Reshaping a minibinder against the REDY-like protein HapK

Target sequence: MIRIFIMYNLNDGISLDDYKKWSSEIDKKIVMSQPGILSFDVHTIKGGIGKQPYQIVEIIEADSWEDWLRALETPEMIEGHKQWQRYCDESSLVVLYGEKL

Starting minibinder sequence: MSVREHLEELFRQSGGDEEEARRRLRELKRRLKAEARAAGASEEEVDDLDDLISYLFSLMRPLMKEIAARGASAAAAQ

Computed backbone of the complex, before any changes:
């Protein structure tokens, strides 16, 4: 089992409401349709300390790292990422992955 | 062969060395994009493939020495 933490900011001028509609109606459905994906939870971040606080955090649980990499290669996930670029600042993107202790 | 599988082979051939892996990445991109075009892919699909290769490379790179070591052991066993 692997957990993936994806953090980023929205593009300038993107409303949180528009992003939330897209994320819940499109992105979550695509991600949760992939084999081996157990959960996909998206959070707005209200604050924090440290460098480069992010507006959005996605937390994904998958059966394996290989399942996640396989999902990313599907046409649906590729299209989902292209749509994501319309809402989100790719230059702010951080992806971390690891296992529960 | 999937992009993940191509990248695993790339890391094995690079011996877990990042500079060599990045050098080989340029050739892999050229090759896979040419194959996609020959198979009828649109320029948009080719751009998507380029982005996918880069993204998976970035995700897999922290594990490249483990990938290379695993492949070296399997090759020695043959």

The target was the REDY-like protein HapK from a Poribacteria bacterium, or possibly one domain of it. Its site combined a hydrophobic patch (Trp65, Leu69 and Leu72 on a helix, Val95 and Tyr97 on a strand) with the charged residues Glu66, Arg70, Glu73 and Lys82. The 78-residue binder laid its third helix across this surface, while the start of its first helix met target Glu73. All structures and outcomes here were computed, and none was measured in an experiment.

Each candidate was built on the working design, the best one up to that point, and its substitutions were kept only where stated.

1. Carrying lysine in place of Arg4, the binder was predicted to be much weaker than the starting design. In the first helix, Arg4 had rested on target Leu69, made a backbone hydrogen bond to Glu73 and sat near the like-charged Arg70. Lysine kept the first two contacts and gained a salt bridge to target Glu66, while binder Leu63 lost touch with target Trp65. These changes did not readily explain so large a drop.

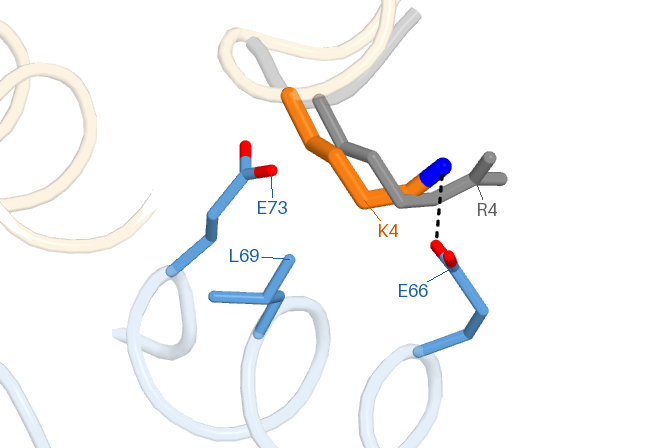
Lysine (orange) in place of Arg4 (gray), with target Glu66, Leu69 and Glu73 in blue. Throughout, dashed lines are the polar contacts of just the one model drawn; the text follows the consensus of the predictions, so the two can differ.

2. Tryptophan in place of Tyr55 was expected to weaken binding. This third-helix tyrosine had leaned on target Leu72. The larger ring also reached Leu93 and Val95, and binder Pro62 met target Tyr97, so the contacts grew and offered no clear reason for the loss.

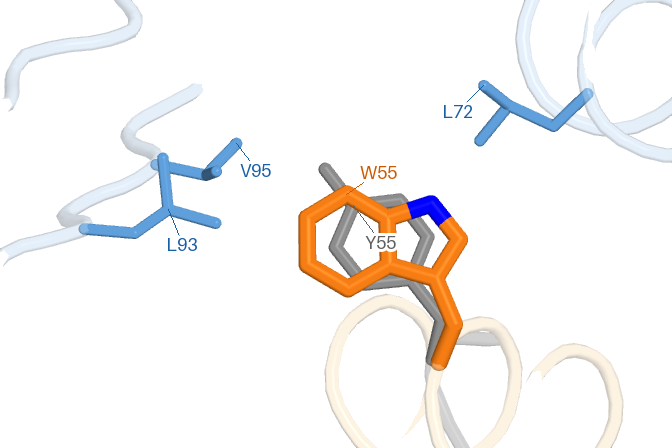
Tryptophan in place of Tyr55, with target Leu72, Leu93 and Val95.

3. In simulations of the complex, the candidate with alanine in place of Val3 and arginine in place of Leu59 bound far less favorably than the working design. No reliable binding position emerged. Val3 had made a backbone hydrogen bond to target Glu73, and Leu59, in the third helix, had nestled among target Trp65, Leu69 and Val95. Burying a charge there was a plausible cause, though neither substitution was tested alone.

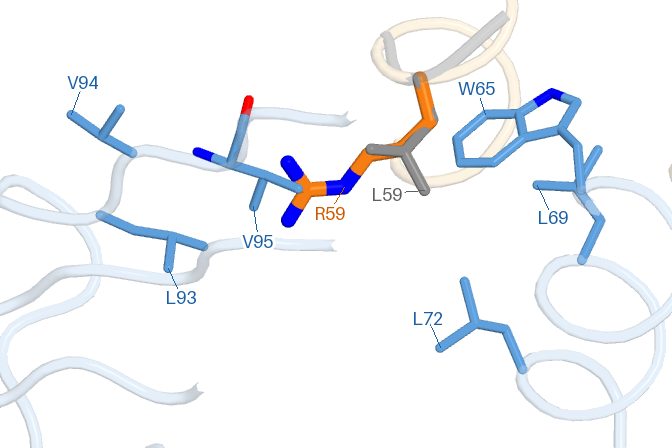
Arginine in place of Leu59, overlaid on the earlier design's pose, with target residues including Trp65, Leu69 and Val95.

4. With phenylalanine in place of Tyr55 and tyrosine in place of Leu63, the binder was predicted to be weaker. Phe55 kept target Leu72 and added His81 and Leu93. Farther along the third helix, Leu63 had touched both target Trp65 and Tyr97, but tyrosine reached only Tyr97. Binder Leu59 also lost its backbone hydrogen bond to that residue, suggesting a poorer fit at this end.

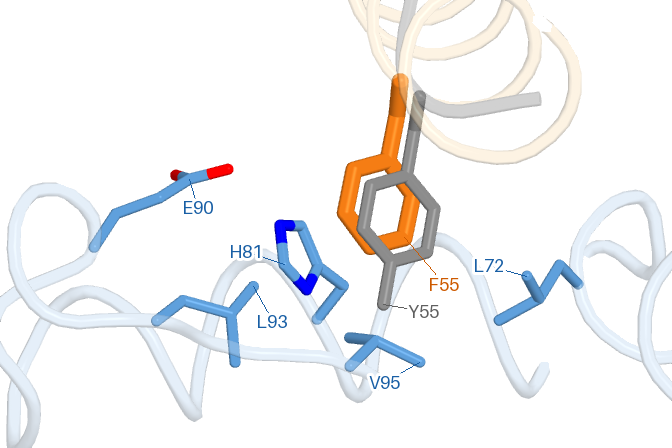
Phenylalanine in place of Tyr55, with target residues including Leu72, His81 and Leu93.

5. Tryptophan in place of Glu44, together with glutamate in place of Asp48, was expected to weaken binding greatly. Both original third-helix acids had formed salt bridges with target Lys82. Trp44 merely lay against the lysine, while Glu48 kept its bridge but approached target Glu79. The lost charge pair and the new repulsion may both have contributed.

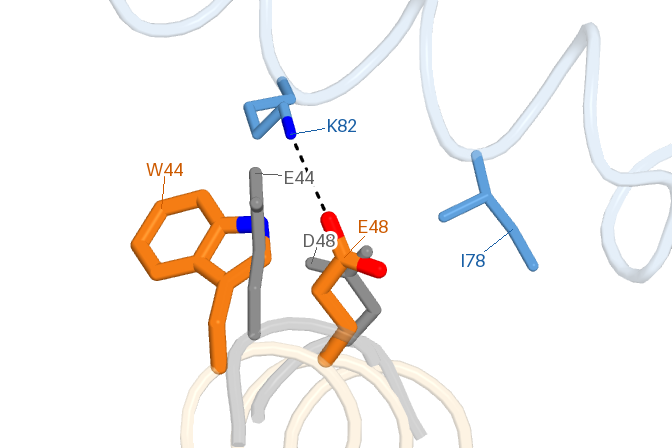
Tryptophan in place of Glu44 and glutamate in place of Asp48, with target Ile78 and Lys82.

6. In simulations, the candidate with phenylalanine in place of Tyr55 bound about as favorably as the working design. Either ring rested on target Leu72, so the hydroxyl seemed dispensable, though the working design kept tyrosine. This pointed to Tyr63 as the likelier problem in candidate 4.

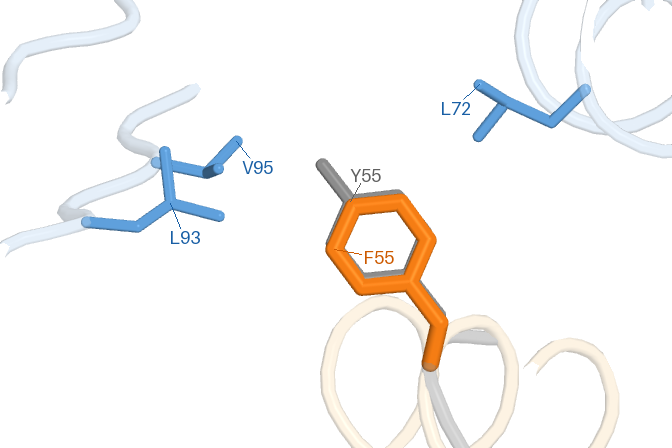
Phenylalanine in place of Tyr55, with target Leu72, Leu93 and Val95.

7. Carrying glutamate in place of Met60, the binder was predicted to be far weaker. The third-helix methionine had covered target Leu69, and the candidate could not be placed with confidence. A carboxylate is costly to strip of water, which probably made it a poor partner for leucine.

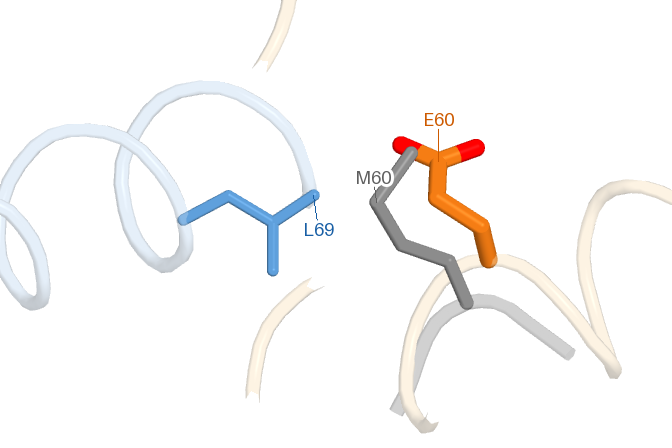
Glutamate in place of Met60, overlaid on the earlier design's pose, with target Leu69.

8. Glycine in place of Val3 and tryptophan in place of Leu52 were expected to weaken binding sharply. Both original residues had met target Glu73, from the first and third helices respectively, and the new arrangement was uncertain. Glycine may have loosened its helix, or tryptophan may have crowded the interface, but the effects could not be separated.

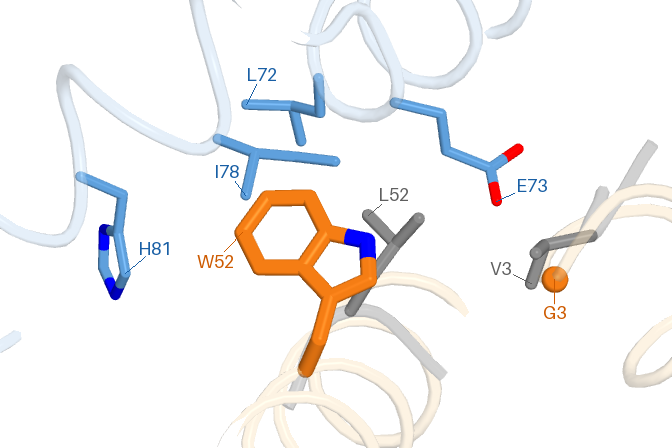
Tryptophan in place of Leu52 and glycine in place of Val3, with target Leu72, Glu73, Ile78 and His81.

9. In the modelled complex, the candidate with tyrosine in place of Ser2 bound more favorably. Serine, in the loop before the first helix, had only grazed target Glu73. Tyrosine lay against both Arg70 and Glu73, and binder Arg4 gained contact with target Glu66. The ring probably gave those long charged side chains a broad face to rest on. This became the working design.

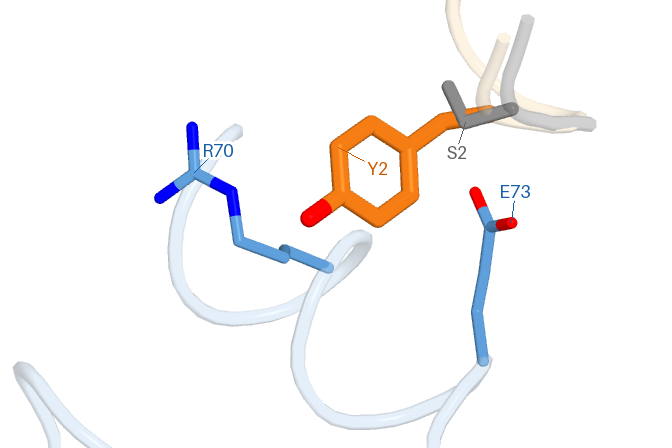
Tyrosine in place of Ser2, with target Arg70 and Glu73.

10. With tyrosine in place of Leu56, the binder was predicted to be much weaker. Leucine had fitted against target Leu72 and Glu73 from the middle of the third helix. No dependable complex emerged, perhaps because this central spot had too little room for a long, rigid ring.

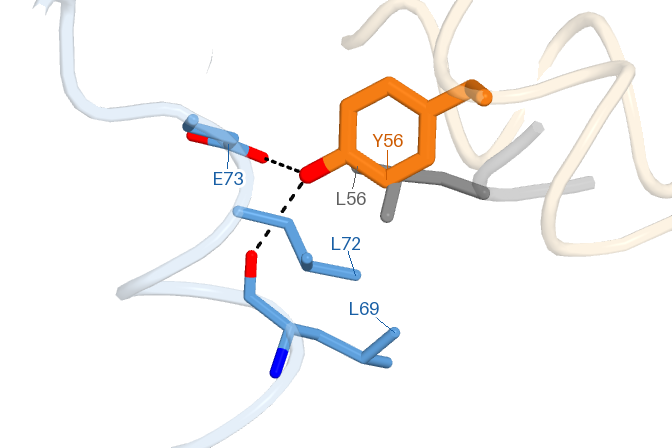
Tyrosine in place of Leu56, with target Leu69, Leu72 and Glu73.

11. Tryptophan in place of Tyr2 was expected to weaken binding. It touched target Arg70 and Glu73 as tyrosine had, but the distant binder Leu63 lost target Trp65. The bulkier ring may have shifted how the whole binder sat.

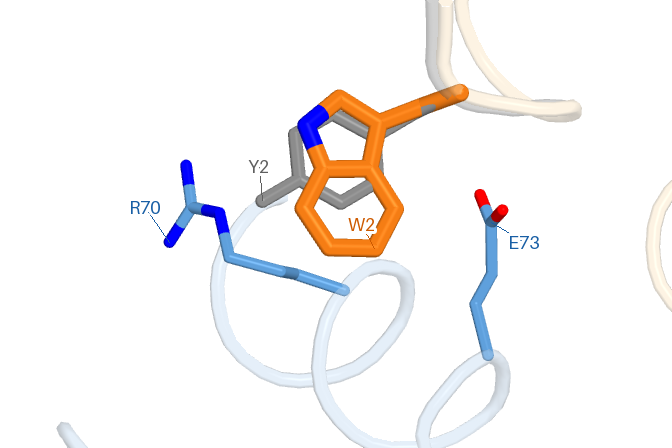
Tryptophan in place of Tyr2, with target Arg70 and Glu73.

12. In simulations, the candidate with phenylalanine in place of Tyr55 and isoleucine in place of Pro62 bound far less favorably. Tyr55 had rested on target Leu72 and Pro62 had only brushed target Tyr97, while the new contacts could not be established. Since Phe55 alone had been neutral in an earlier design, suspicion fell on removing the proline, which may have shaped the third helix.

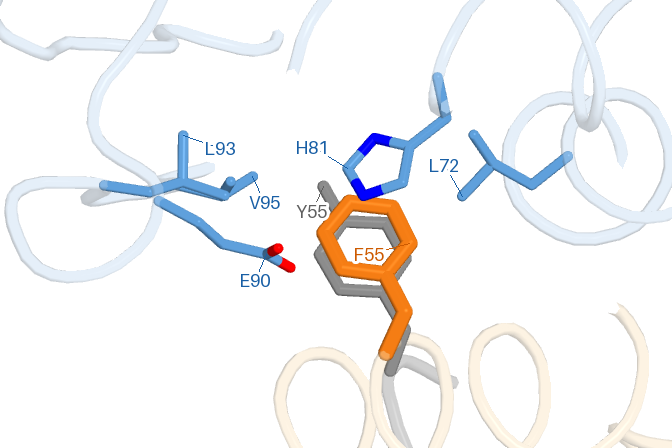
Phenylalanine in place of Tyr55, with target residues including Leu72, His81 and Leu93.

13. Carrying lysine in place of Leu59, the binder was predicted to be far weaker. Leucine's fit among target Trp65, Leu69 and Val95 gave way to an uncertain placement. As with arginine earlier, a charged side chain probably suited this hydrophobic patch poorly.

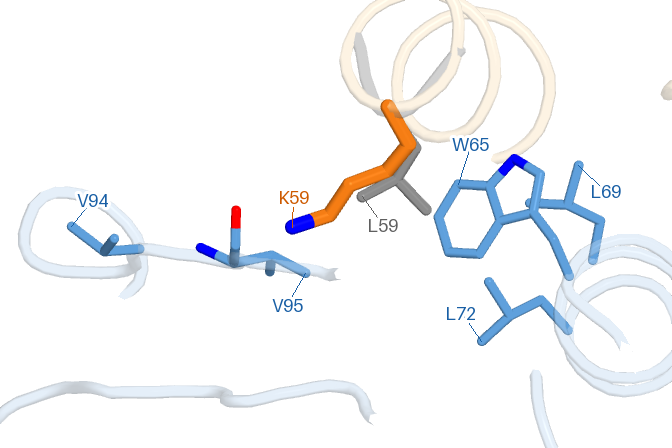
Lysine in place of Leu59, overlaid on the earlier design's pose, with target residues including Trp65, Leu69 and Val95.

14. Tyrosine in place of Glu44 and tryptophan in place of Leu59 were expected to weaken binding greatly. The candidate found no convincing position on the target. Tyrosine could not replace the salt bridge to target Lys82, and tryptophan may have overfilled leucine's place beside target Trp65. Either or both could have been responsible.

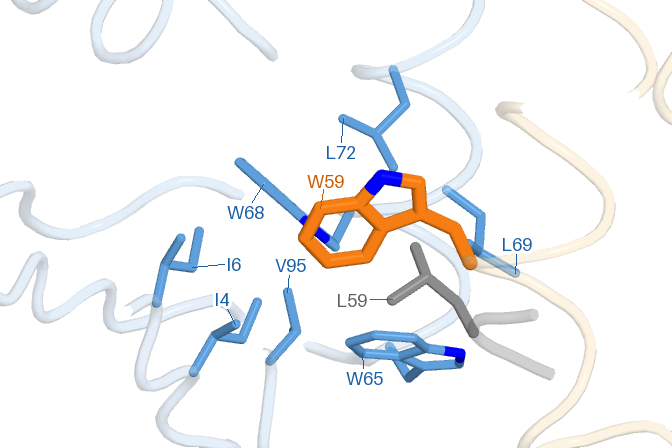
Tryptophan in place of Leu59, with target residues including Trp65, Trp68, Leu69 and Val95.

15. In the modelled complex, the candidate with serine in place of Arg4 and aspartate in place of Glu5 bound more favorably. Serine gave up arginine's contact with target Glu66, kept Leu69 and the backbone bond to Glu73, and added another hydrogen bond to Glu73. It also removed a positive charge near target Arg70. Glu5 had made no steady contact, whereas Asp5 sat near the like-charged target Glu66, which binder Glu8 no longer approached. Serine offered the readier explanation, but neither substitution was isolated. Both entered the working design.

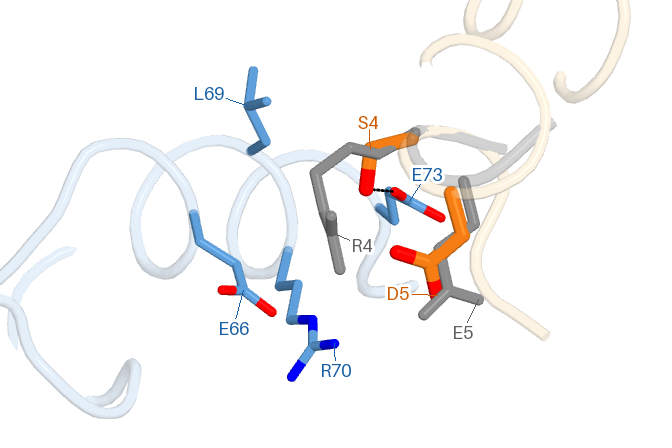
Serine in place of Arg4 and aspartate in place of Glu5, with target Glu66, Leu69, Arg70 and Glu73.

16. With valine in place of Leu63, the binder was predicted to be weaker. Leucine had spanned target Trp65 and Tyr97. Valine kept only Tyr97 and was probably too short to reach both rings.

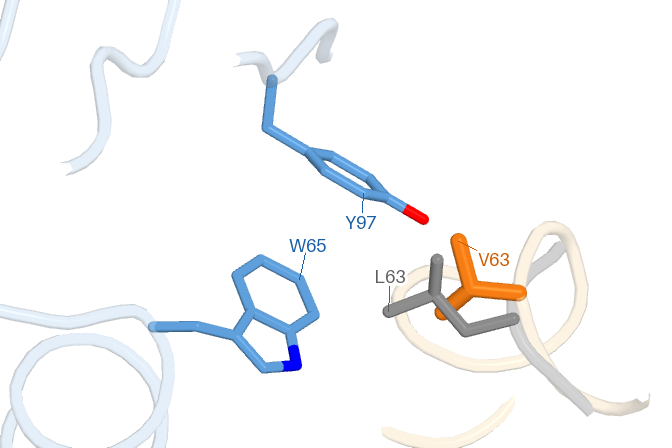
Valine in place of Leu63, with target Trp65 and Tyr97.

17. Leucine in place of Asp48 was expected to weaken binding. It preserved the contact with target Ile78 but lost both the packing and the salt bridge with Lys82. Hydrophobic contact apparently could not make up for the charge pair.

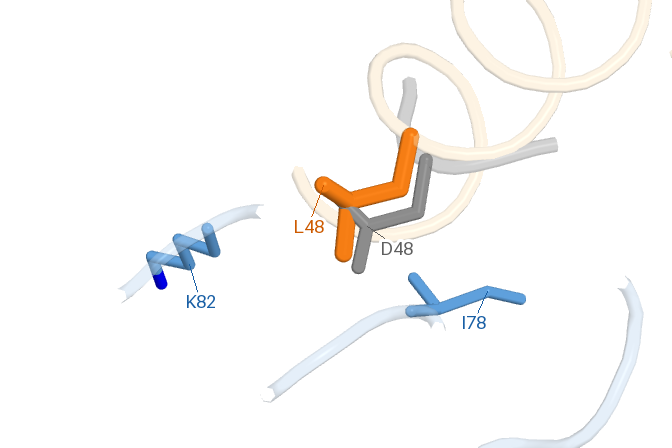
Leucine in place of Asp48, with target Ile78 and Lys82.

18. In simulations, the candidate with serine in place of Tyr2 and glutamate in place of Asp48 bound far less favorably. Serine lost target Arg70 and scarcely reached Glu73, against which binder Val3 also stopped packing. Glu48 retained target Ile78 and the salt bridge to Lys82 but no longer lay against that lysine. Undoing the gain from candidate 9 probably explained part of the drop, and the longer acid may have added to it.

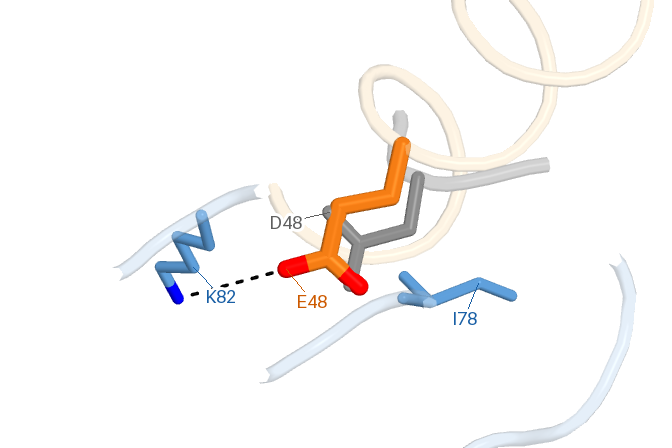
Glutamate in place of Asp48, with target Ile78 and Lys82.

The best design overall was candidate 15, with tyrosine in place of Ser2, serine in place of Arg4 and aspartate in place of Glu5. It was predicted to bind far better than the starting design, with a confidently modelled interface.

Final sequence: MYVSDHLEELFRQSGGDEEEARRRLRELKRRLKAEARAAGASEEEVDDLDDLISYLFSLMRPLMKEIAARGASAAAAQ

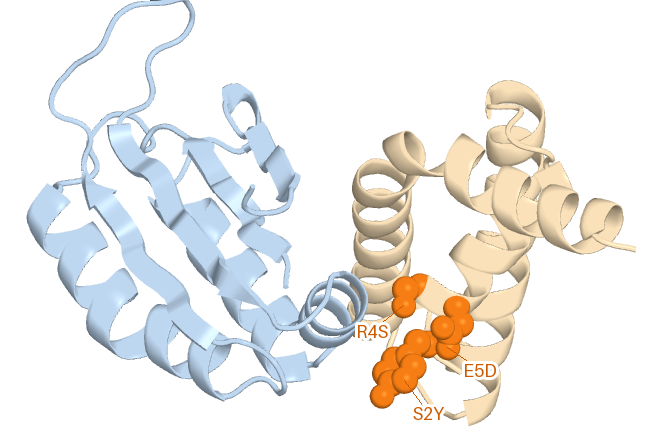
The whole final complex, with the target in pale blue, the binder in pale orange and the side chains that differ from the start as orange spheres.

Against HapK, the predictions favored a hydrophobic stripe along the binder's third helix: Leu52, Leu56, Leu59, Met60 and Leu63, with tyrosine or phenylalanine at position 55. Leu59 fitted against target Trp65 and Val95, and Leu63 spanned Trp65 and Tyr97. At the other end of the stripe, they favored binder Glu44 and Asp48 paired with target Lys82. The gains came at the binder's N-terminus, from Tyr2 lying across target Arg70 and Glu73, and from the pairing of Asp5 with a small, polar Ser4 that hydrogen-bonded to target Glu73.

The predictions argued against charges at binder positions 59 and 60, lysine at 4, tryptophan at 2 or 55, tyrosine at 56, a shorter side chain at 63 and loss of the acid at 48. Less certainly, because the evidence came from paired substitutions, they also discouraged large rings at 44, 52, 59 and 63, and replacing Pro62.